Antibody variants against the hydrogenase formation protein HypC

The target is hydrogenase isoenzymes formation protein HypC from Eubacteriales: MCLAVPGKVLSLDGFKGVIEIGSMKREVFMHLIPDAKIGQYVLIHAGCAIETIDEEEAEKTLELIKELSDNEIC

The starting antibody Fv, with its VH and VL chains each numbered sequentially, is: VH: QVQLVQSGAEVKKPGASVKVSCKASGYTFTDYFMHWVRQAPGQGLEWMGRIDGLDGDTKYAPRLQDRVTMTRDTSTSTVYMELSSLRSEDTAVYYCARLDQRGQDYWGQGTTVTVSS VL: DVVMTQSPLSLPVTLGQPASISCKSSQSLVIPHGVNILNWFQQRPGQSPRRLIYWATNRNSGVPDRFSGSGSGTDFTLKISRVEAEDVGVYYCMQDFEYPYTFGQGTRLEIK

Structure prediction before any mutation:
């Protein structure tokens, strides 16, 4: 099972959003968070945003991910 | 209330270029993509491409990508679509649209471009 | 590119009768959790297009309940249970699953 990765919503386009993960941008499907807003933090798994999280929780999750190998991250 | 107001009708000769503008108001321009869709007389809809209001990133339909350029000006909340090397088959109504089921779709009024010799 | 094929392209219908429009995609439009990224648009004469259905089956706000969408994967259908005079226009299926976004050819609905 791959870990979910936190990211920040930068822009929205219908069922898609552009998410900032570190210094990278990625388009993901946003259909599971229909009321998502710019600036919210979300968890991304398998190309989809699956839930919102607050900024503090996102930062903690990113710190934990830095301690893991790349093969544990989808 | 969201509005998309497009520039006026254009008549062009084959080989020329056209640049259509679309001014957005009533929302945060940089939060959304803007799409361009055209429709030749009596024909169906064709998606031309889209531009990200935030950073100007573009995706174009492959059939048009060597002739279309989309830009935006965040200070005026305006997007531009330029189509070069015009042909008679480019005669169409050109729409800008913010396509987002999360809120509501918004369409410009359309800009008629006529290409004739 | 995902090719969207509609049938019929011309659909004369008697007022008050049902209408059905088929749309087939050249690849599956399903994303995780069973959502199909397929839309139906209506364009009345002289007007901009209007989204009727999103996610293959969901009616957009303000769309009468006589419109329904069904299907999954590659085969989709728009139905009008009882056609009214205001339904005259052209109907398009459209996928925004992947770039480039593509429309079907359109189905012209007319009252005969």
């Amino acid at each position: 099972m791959c870990l979910a990765v936190p990211g920040k919503v930068l822009s929205l386009d219908g069922f898609k959003g552009v998410i900032e993960i570190g210094s990278m941008k990625r388009e993901v499907f946003m259909h599971l968070i229909p009321d998502a807003k710019i600036g919210q933090y979300v968890l991304i798994h398998a190309g989809c945003a699956i839930e919102t999280i607050d900024e503090e929780e996102a930062e903690k999750t990113l710190e934990l991910i830095k301690e893991l190998s790349d093969n544990e991250i989808c | 209330q969201v509005q998309l107001v497009q520039s006026g009708a254009e008549v062009k000769k084959p080989g020329a270029s056209v640049k259509v503008s679309c001014k957005a108001s009533g929302y945060t321009f940089t939060d959304y993509f803007m799409h361009w869709v055209r429709q030749a007389p009596g024909q169906g809809l064709e998606w031309m491409g889209r531009i990200d209001g935030l950073d100007g990133d573009t995706k174009y339909a492959p059939r048009l990508q060597d002739r279309v350029t989309m830009t935006r000006d965040t200070s005026t909340s305006t997007v531009y679509m330029e189509l070069s090397s015009l042909r008679s088959e480019d005669t169409a109504v050109y729409y800008c649209a913010r396509l987002d089921q999360r809120g509501q779709d918004y369409w410009g009024q359309g800009t008629t471009v006529t290409v004739s010799s | 590119d995902v090719v969207m094929t509609q049938s019929p392209l011309s659909l004369p219908v008697t007022l008050g009768q049902p209408a059905s429009i088929s749309c087939k995609s050249s690849q599956s439009l399903v994303i995780p959790h069973g959502v199909n990224i397929l839309n139906w648009f209506q364009q009345r004469p002289g007007q901009s297009p209007r989204r009727l259905i999103y996610w293959a089956t969901n009616r957009n706000s303000g769309v009468p309940d006589r419109f329904s969408g069904s299907g999954s994967g590659t085969d989709f259908t728009l139905k009008i249970s009882r056609v009214e005079a205001e339904d005259v226009g052209v109907y398009y299926c459209m996928q925004d699953f992947e770039y480039p976004y593509t429309f079907g050819q359109g189905t012209r609905l007319e009252i005969k």

All structures and outcomes here come from comparing computed models, and none is measured.

The first trial makes the edit VH Asp31→Arg, and the predicted effect is negative. In CDR-H1, the aspartate rests against target Ile38 and forms a backbone hydrogen bond with target Leu12. The arginine variant cannot be placed reliably, so it is only an inference that a long, positive side chain fits poorly here. The starting design remains the running best.

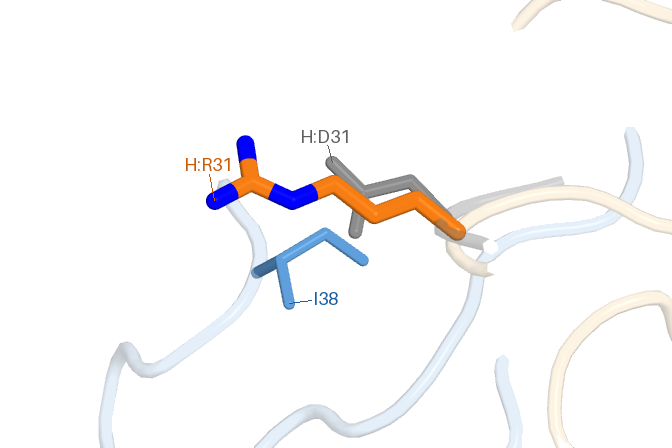
VH Asp31→Arg is shown beside target Ile38, with the old side chain in gray, the new one in orange and the target in blue. Dashes in these pictures mark polar contacts in a single prediction; a bond that most other predictions lack is treated as absent in the text.

With VH Phe33→Gln, the ranking stays about the same. Phenylalanine lies against target Asp13 and Val18. Glutamine keeps the Asp13 contact and gains a backbone hydrogen bond with target Leu12, but it gives up Val18, and VL Tyr101 loses its hydrogen bond to target Asp13. These changes may offset each other, and the edit is not kept.

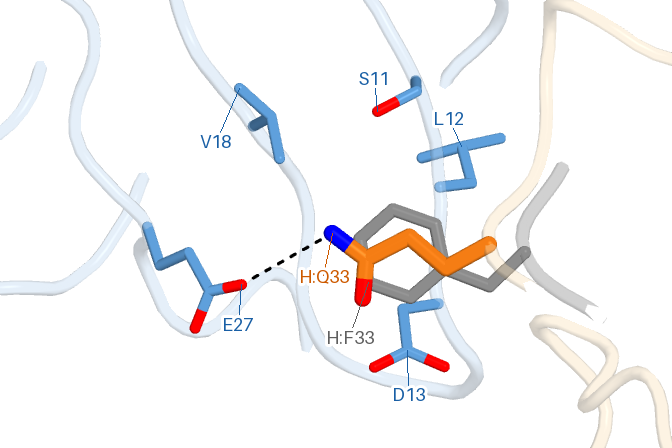
VH Phe33→Gln is shown with target Leu12, Asp13, Val18 and Glu27.

VL Val35→Glu has a neutral predicted effect. Either side chain touches target His31, suggesting that this contact need not be hydrophobic. Nearby, VL Pro32 loses its hydrogen bond to that histidine and shifts from target Cys48 to Ala46, while VL His33 picks up target Cys48. Valine stays.

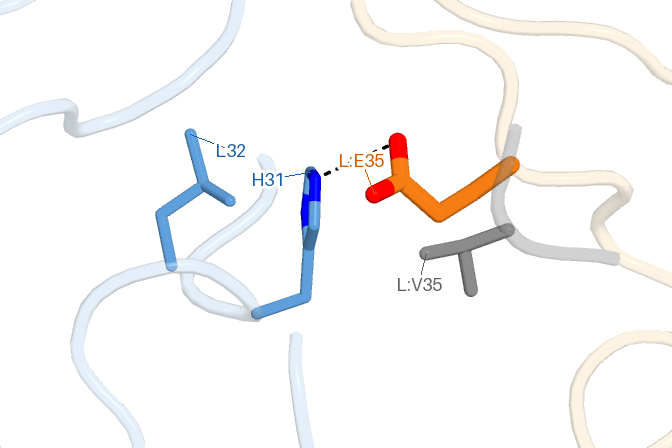
VL Val35→Glu is shown beside target His31 and Leu32.

The edit VL Asp96→Asn is predicted to destabilize the complex. This CDR-L3 aspartate only grazes target Phe15 and Lys16, and the variant's binding geometry is uncertain. Asparagine has nearly the same shape without the charge, so a lost attraction to the lysine is a plausible cause. The aspartate is retained.

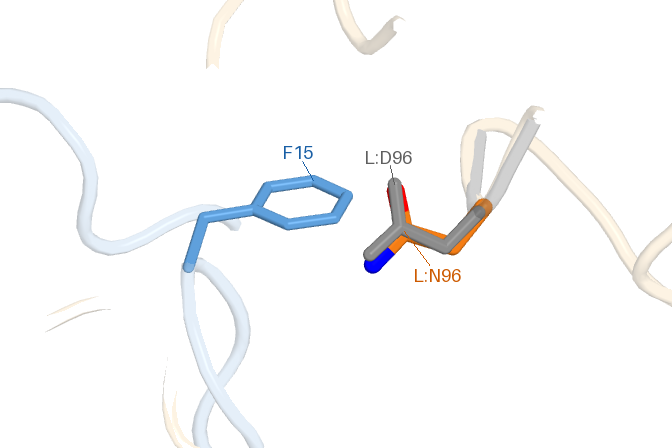
VL Asp96→Asn is shown near target Phe15.

The combination VH Phe33→Tyr + VH Arg102→Lys + VL Ile31→Ala ranks lower and is dropped. In the running best, VH Phe33 meets target Asp13 and Val18, VH Arg102 hydrogen bonds to the backbone of target Pro34, and VL Ile31 sits against target Phe29 and His31. The variant has no dependable structure, and no single edit can be blamed.

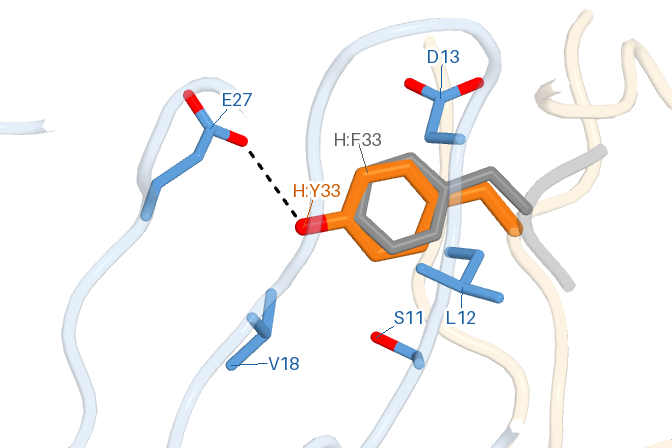
VH Phe33→Tyr is shown with target Leu12, Asp13, Val18 and Glu27.

VH Gly53→Pro is predicted to stabilize the complex and gives a new running best. Neither residue makes lasting contact with the target, so contacts do not explain the gain. Proline restricts the backbone far more than glycine does, and it may steady CDR-H2, where VH Asp52 hydrogen bonds to target Ser11 and VH Asp55 pairs with target Lys25.

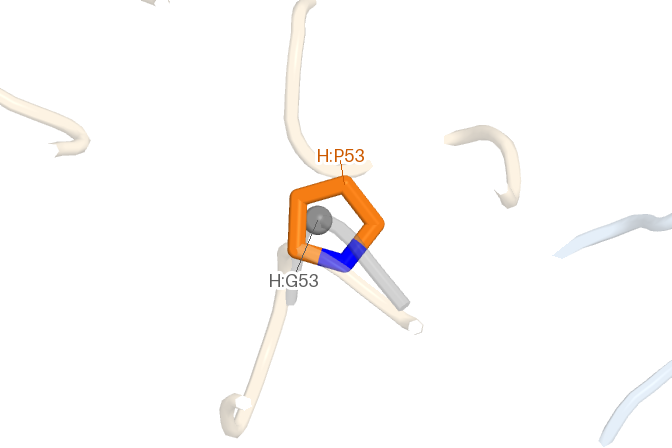
VH Gly53→Pro is shown with no target residue close enough to draw.

For VH Leu99→Tyr + VH Arg102→Pro + VL Val35→Leu, the predicted effect is positive, and all three edits carry forward. In CDR-H3, the tyrosine only brushes target Asp13 and Gly14, as leucine did, while the proline meets target Phe15 in place of arginine's contact with target Pro34. VL Leu35 stays on target His31. VH His35 gains contact with target Asp13, but VL Pro32 and VL Tyr101 lose hydrogen bonds. This trial alone cannot show which edit helps.

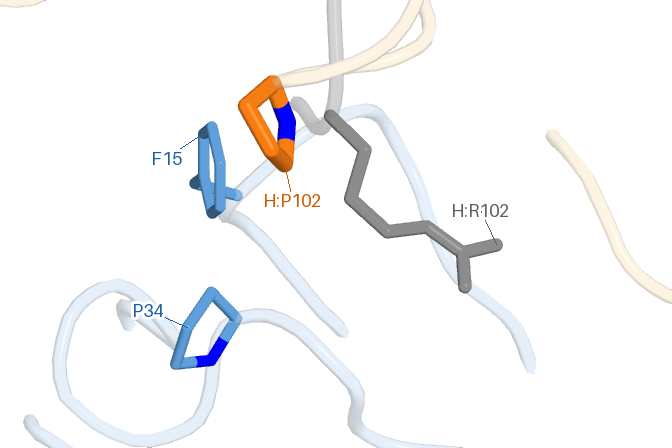
VH Arg102→Pro is shown with target Phe15 and Pro34.

The variant with VH Asp31→Ser + VH Tyr32→Phe + VH Leu54→Phe + VL Leu35→Val ranks higher and becomes the running best. Each position keeps its partners: VH Ser31 meets target Leu12 and Ile38, VH Phe32 target Leu12, VH Phe54 target Leu10, and the restored VL Val35 target His31. VL Tyr101 also regains its hydrogen bond to target Asp13. Less charge and more nonpolar surface may suit the target's leucines and isoleucine, though the credit belongs to the whole set.

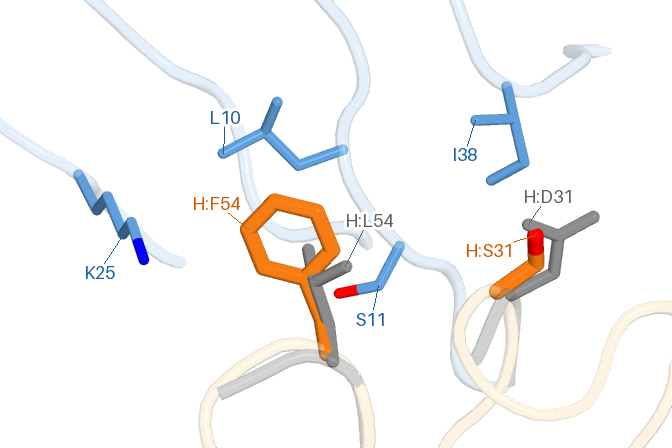
VH Asp31→Ser + VH Leu54→Phe is shown with target Leu10, Ser11, Lys25 and Ile38.

VH Pro102→Arg has a positive predicted effect and is kept. Proline by now leans on target Pro34, whereas arginine makes only glancing contact with target Phe15. The larger changes involve its neighbors: VH Tyr99 settles against target Gly14 and Phe15, and VH Gln101 moves from those residues to target Leu12. Removing proline's constraint probably lets CDR-H3 sit better, even though VL Tyr101 again loses its bond to target Asp13.

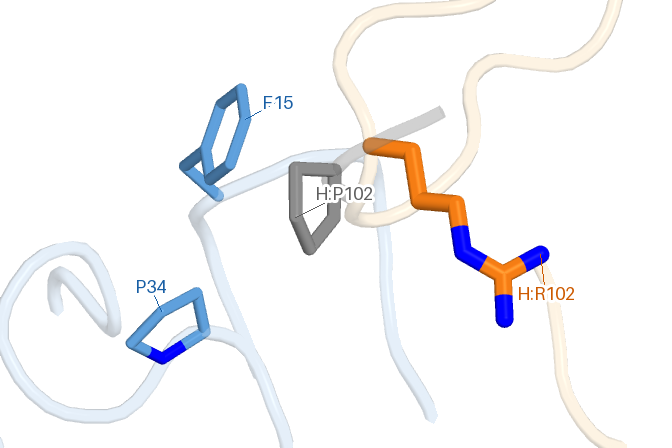
VH Pro102→Arg is shown with target Phe15 and Pro34.

With VH Tyr99→Leu, the design ranks far lower. Tyrosine lies against target Gly14 and Phe15 and makes a backbone hydrogen bond with that glycine, while leucine scarcely reaches target Asp13 and Gly14. VH Gln101 also slips back, losing target Leu12 and its hydrogen bond to target Pro34. A flat ring seems to suit the backbone exposed at the glycine, and it may have contributed to the earlier gain when tyrosine arrived. Tyrosine stays.

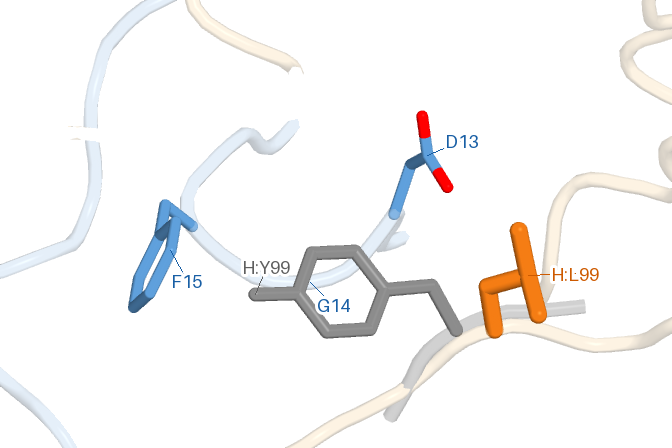
VH Tyr99→Leu is shown with target Asp13, Gly14 and Phe15.

VL Phe97→Lys leaves the ranking essentially unchanged. The phenylalanine is at the fringe of the interface, near target Lys16 and Phe29. Lysine adds a hydrogen bond from its backbone to target Lys16, while VL Ile37 loses contact with target Phe29. The side chain appears to matter little here, and the running best stands.

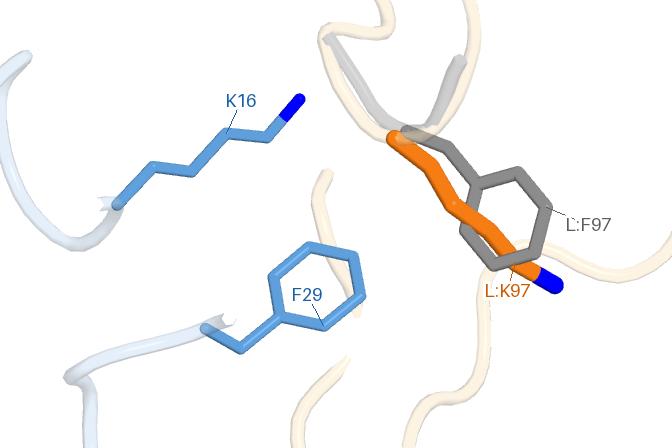
VL Phe97→Lys is shown near target Lys16 and Phe29.

Together, VH Phe32→Tyr + VH Phe54→Leu + VH Tyr99→Leu are predicted to destabilize the complex greatly, and they are discarded. They restore the starting residues opposite target Leu12, Leu10 and the Gly14–Phe15 pair, respectively, and yield no trustworthy arrangement of the complex. Losing VH Tyr99 is very costly by itself and could account for the drop, so the other edits' effects remain unresolved.

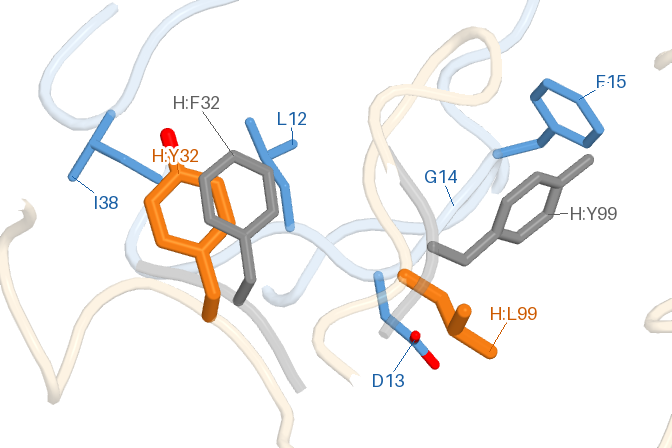
VH Tyr99→Leu + VH Phe32→Tyr is shown with target Leu12, Gly14, Phe15 and Ile38.

For VH Ser31→Asp + VH Asp100→Tyr + VH Arg102→Ser + VL Ile37→Ser, the predicted effect is strongly negative. Beforehand, VH Ser31 meets target Leu12 and Ile38, VL Ile37 rests on target Phe29, and VH Asp100 and VH Arg102 skim target Gly14 and Phe15. Lost hydrophobic contact or a reshaped CDR-H3 could be responsible, but the variant's structure is too uncertain to tell. None of the edits is kept.

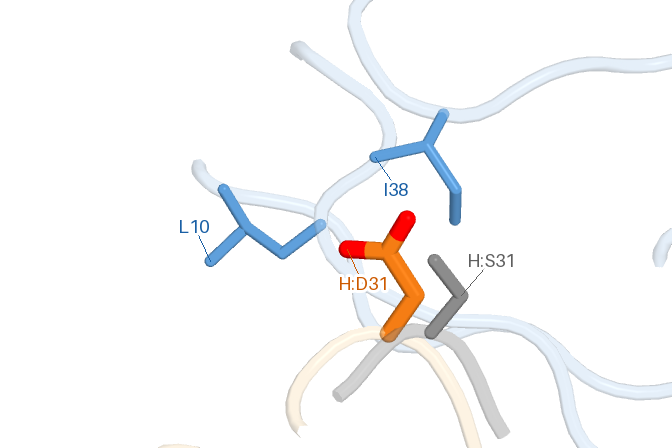
VH Ser31→Asp is shown with target Leu10 and Ile38.

VH Tyr99→His ranks about level with the running best, which keeps its tyrosine. Histidine preserves both the backbone hydrogen bond with target Gly14 and the contact with target Gly14 and Phe15. Set beside the leucine result, this suggests that a flat aromatic ring matters more than tyrosine's hydroxyl group.

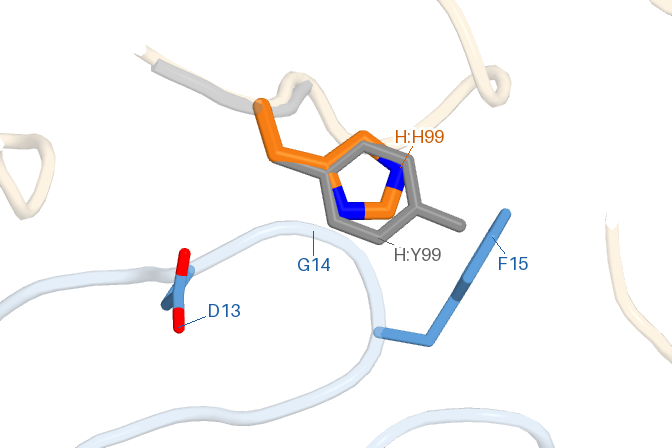
VH Tyr99→His is shown with target Asp13, Gly14 and Phe15.

The edit VH Phe32→Arg ranks lower and is set aside. Arginine still touches target Leu12, but VH Tyr99 loses its hydrogen bond and its contacts at target Gly14 and Phe15. The cost appears indirect: a ring in CDR-H1 may support CDR-H3 better than a flexible, charged side chain does.

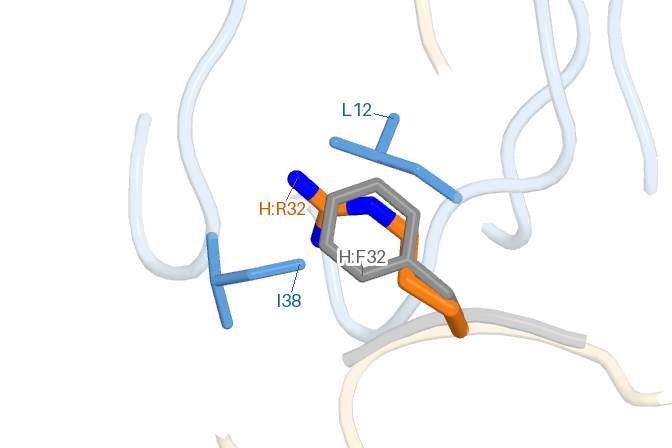
VH Phe32→Arg is shown beside target Leu12 and Ile38.

VH Phe33→Ala is predicted to destabilize the complex, so phenylalanine remains. Alanine keeps the backbone hydrogen bond with target Leu12 and the contact with target Asp13, but no longer reaches target Val18 or Glu27. VH Tyr99 also disengages from target Gly14 and Phe15. Since glutamine is tolerated here in the starting design, adequate size may matter more than aromaticity.

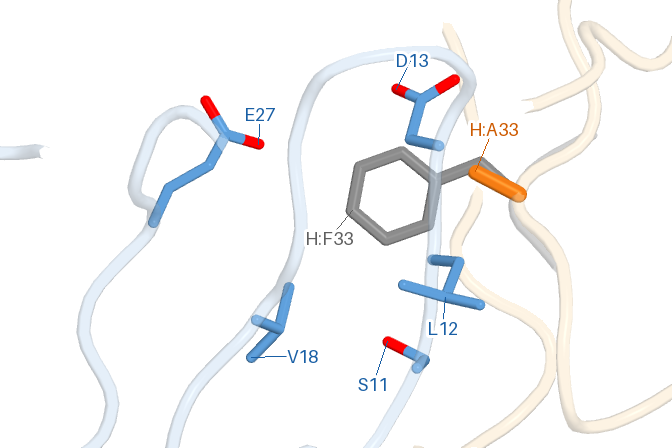
VH Phe33→Ala is shown with target Leu12, Asp13, Val18 and Glu27.

The overall best design is the one reached with VH Pro102→Arg. It ranks far higher than the start and has a confidently predicted interface. Its net edits are VH Asp31→Ser + VH Tyr32→Phe + VH Gly53→Pro + VH Leu54→Phe + VH Leu99→Tyr, and its sequence is: VH: QVQLVQSGAEVKKPGASVKVSCKASGYTFTSFFMHWVRQAPGQGLEWMGRIDPFDGDTKYAPRLQDRVTMTRDTSTSTVYMELSSLRSEDTAVYYCARYDQRGQDYWGQGTTVTVSS VL: DVVMTQSPLSLPVTLGQPASISCKSSQSLVIPHGVNILNWFQQRPGQSPRRLIYWATNRNSGVPDRFSGSGSGTDFTLKISRVEAEDVGVYYCMQDFEYPYTFGQGTRLEIK

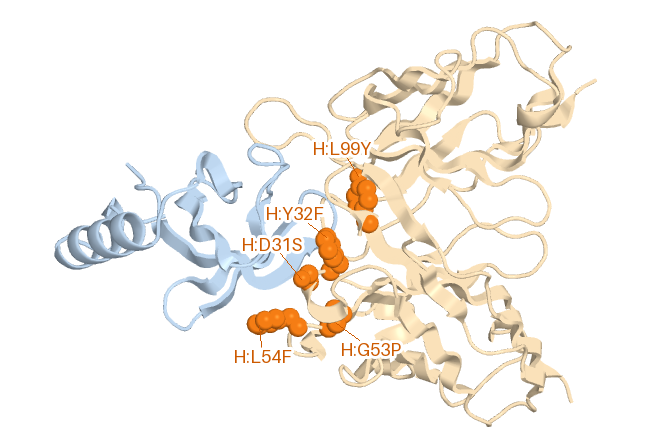
The whole final complex is shown with the target in pale blue, the binder in pale orange and the side chains that differ from the start as orange spheres.

Against HypC, the predictions most clearly favor a flat ring, tyrosine or histidine, at VH position 99, lying on target Gly14 and Phe15. That contact seems to be supported by an aromatic residue at VH 32, a sizable side chain at VH 33, and arginine over proline at VH 102. Proline is favored at VH 53, and aspartate at VL 96 near target Lys16. VH Ser31 and VH Phe54, facing target Ile38 and Leu10, are favored only as part of a group.

The modelled interface also uses salt bridges from VH Arg50 to target Glu27 and from VH Asp55 to target Lys25, along with VL Tyr54 and VL Trp55 against target Phe15, though no trial tests these. VL 35 and VL 97 tolerate the charged residues tried. The predictions advise against arginine at VH 31 or 32, alanine at VH 33, asparagine at VL 96 and, above all, leucine at VH 99.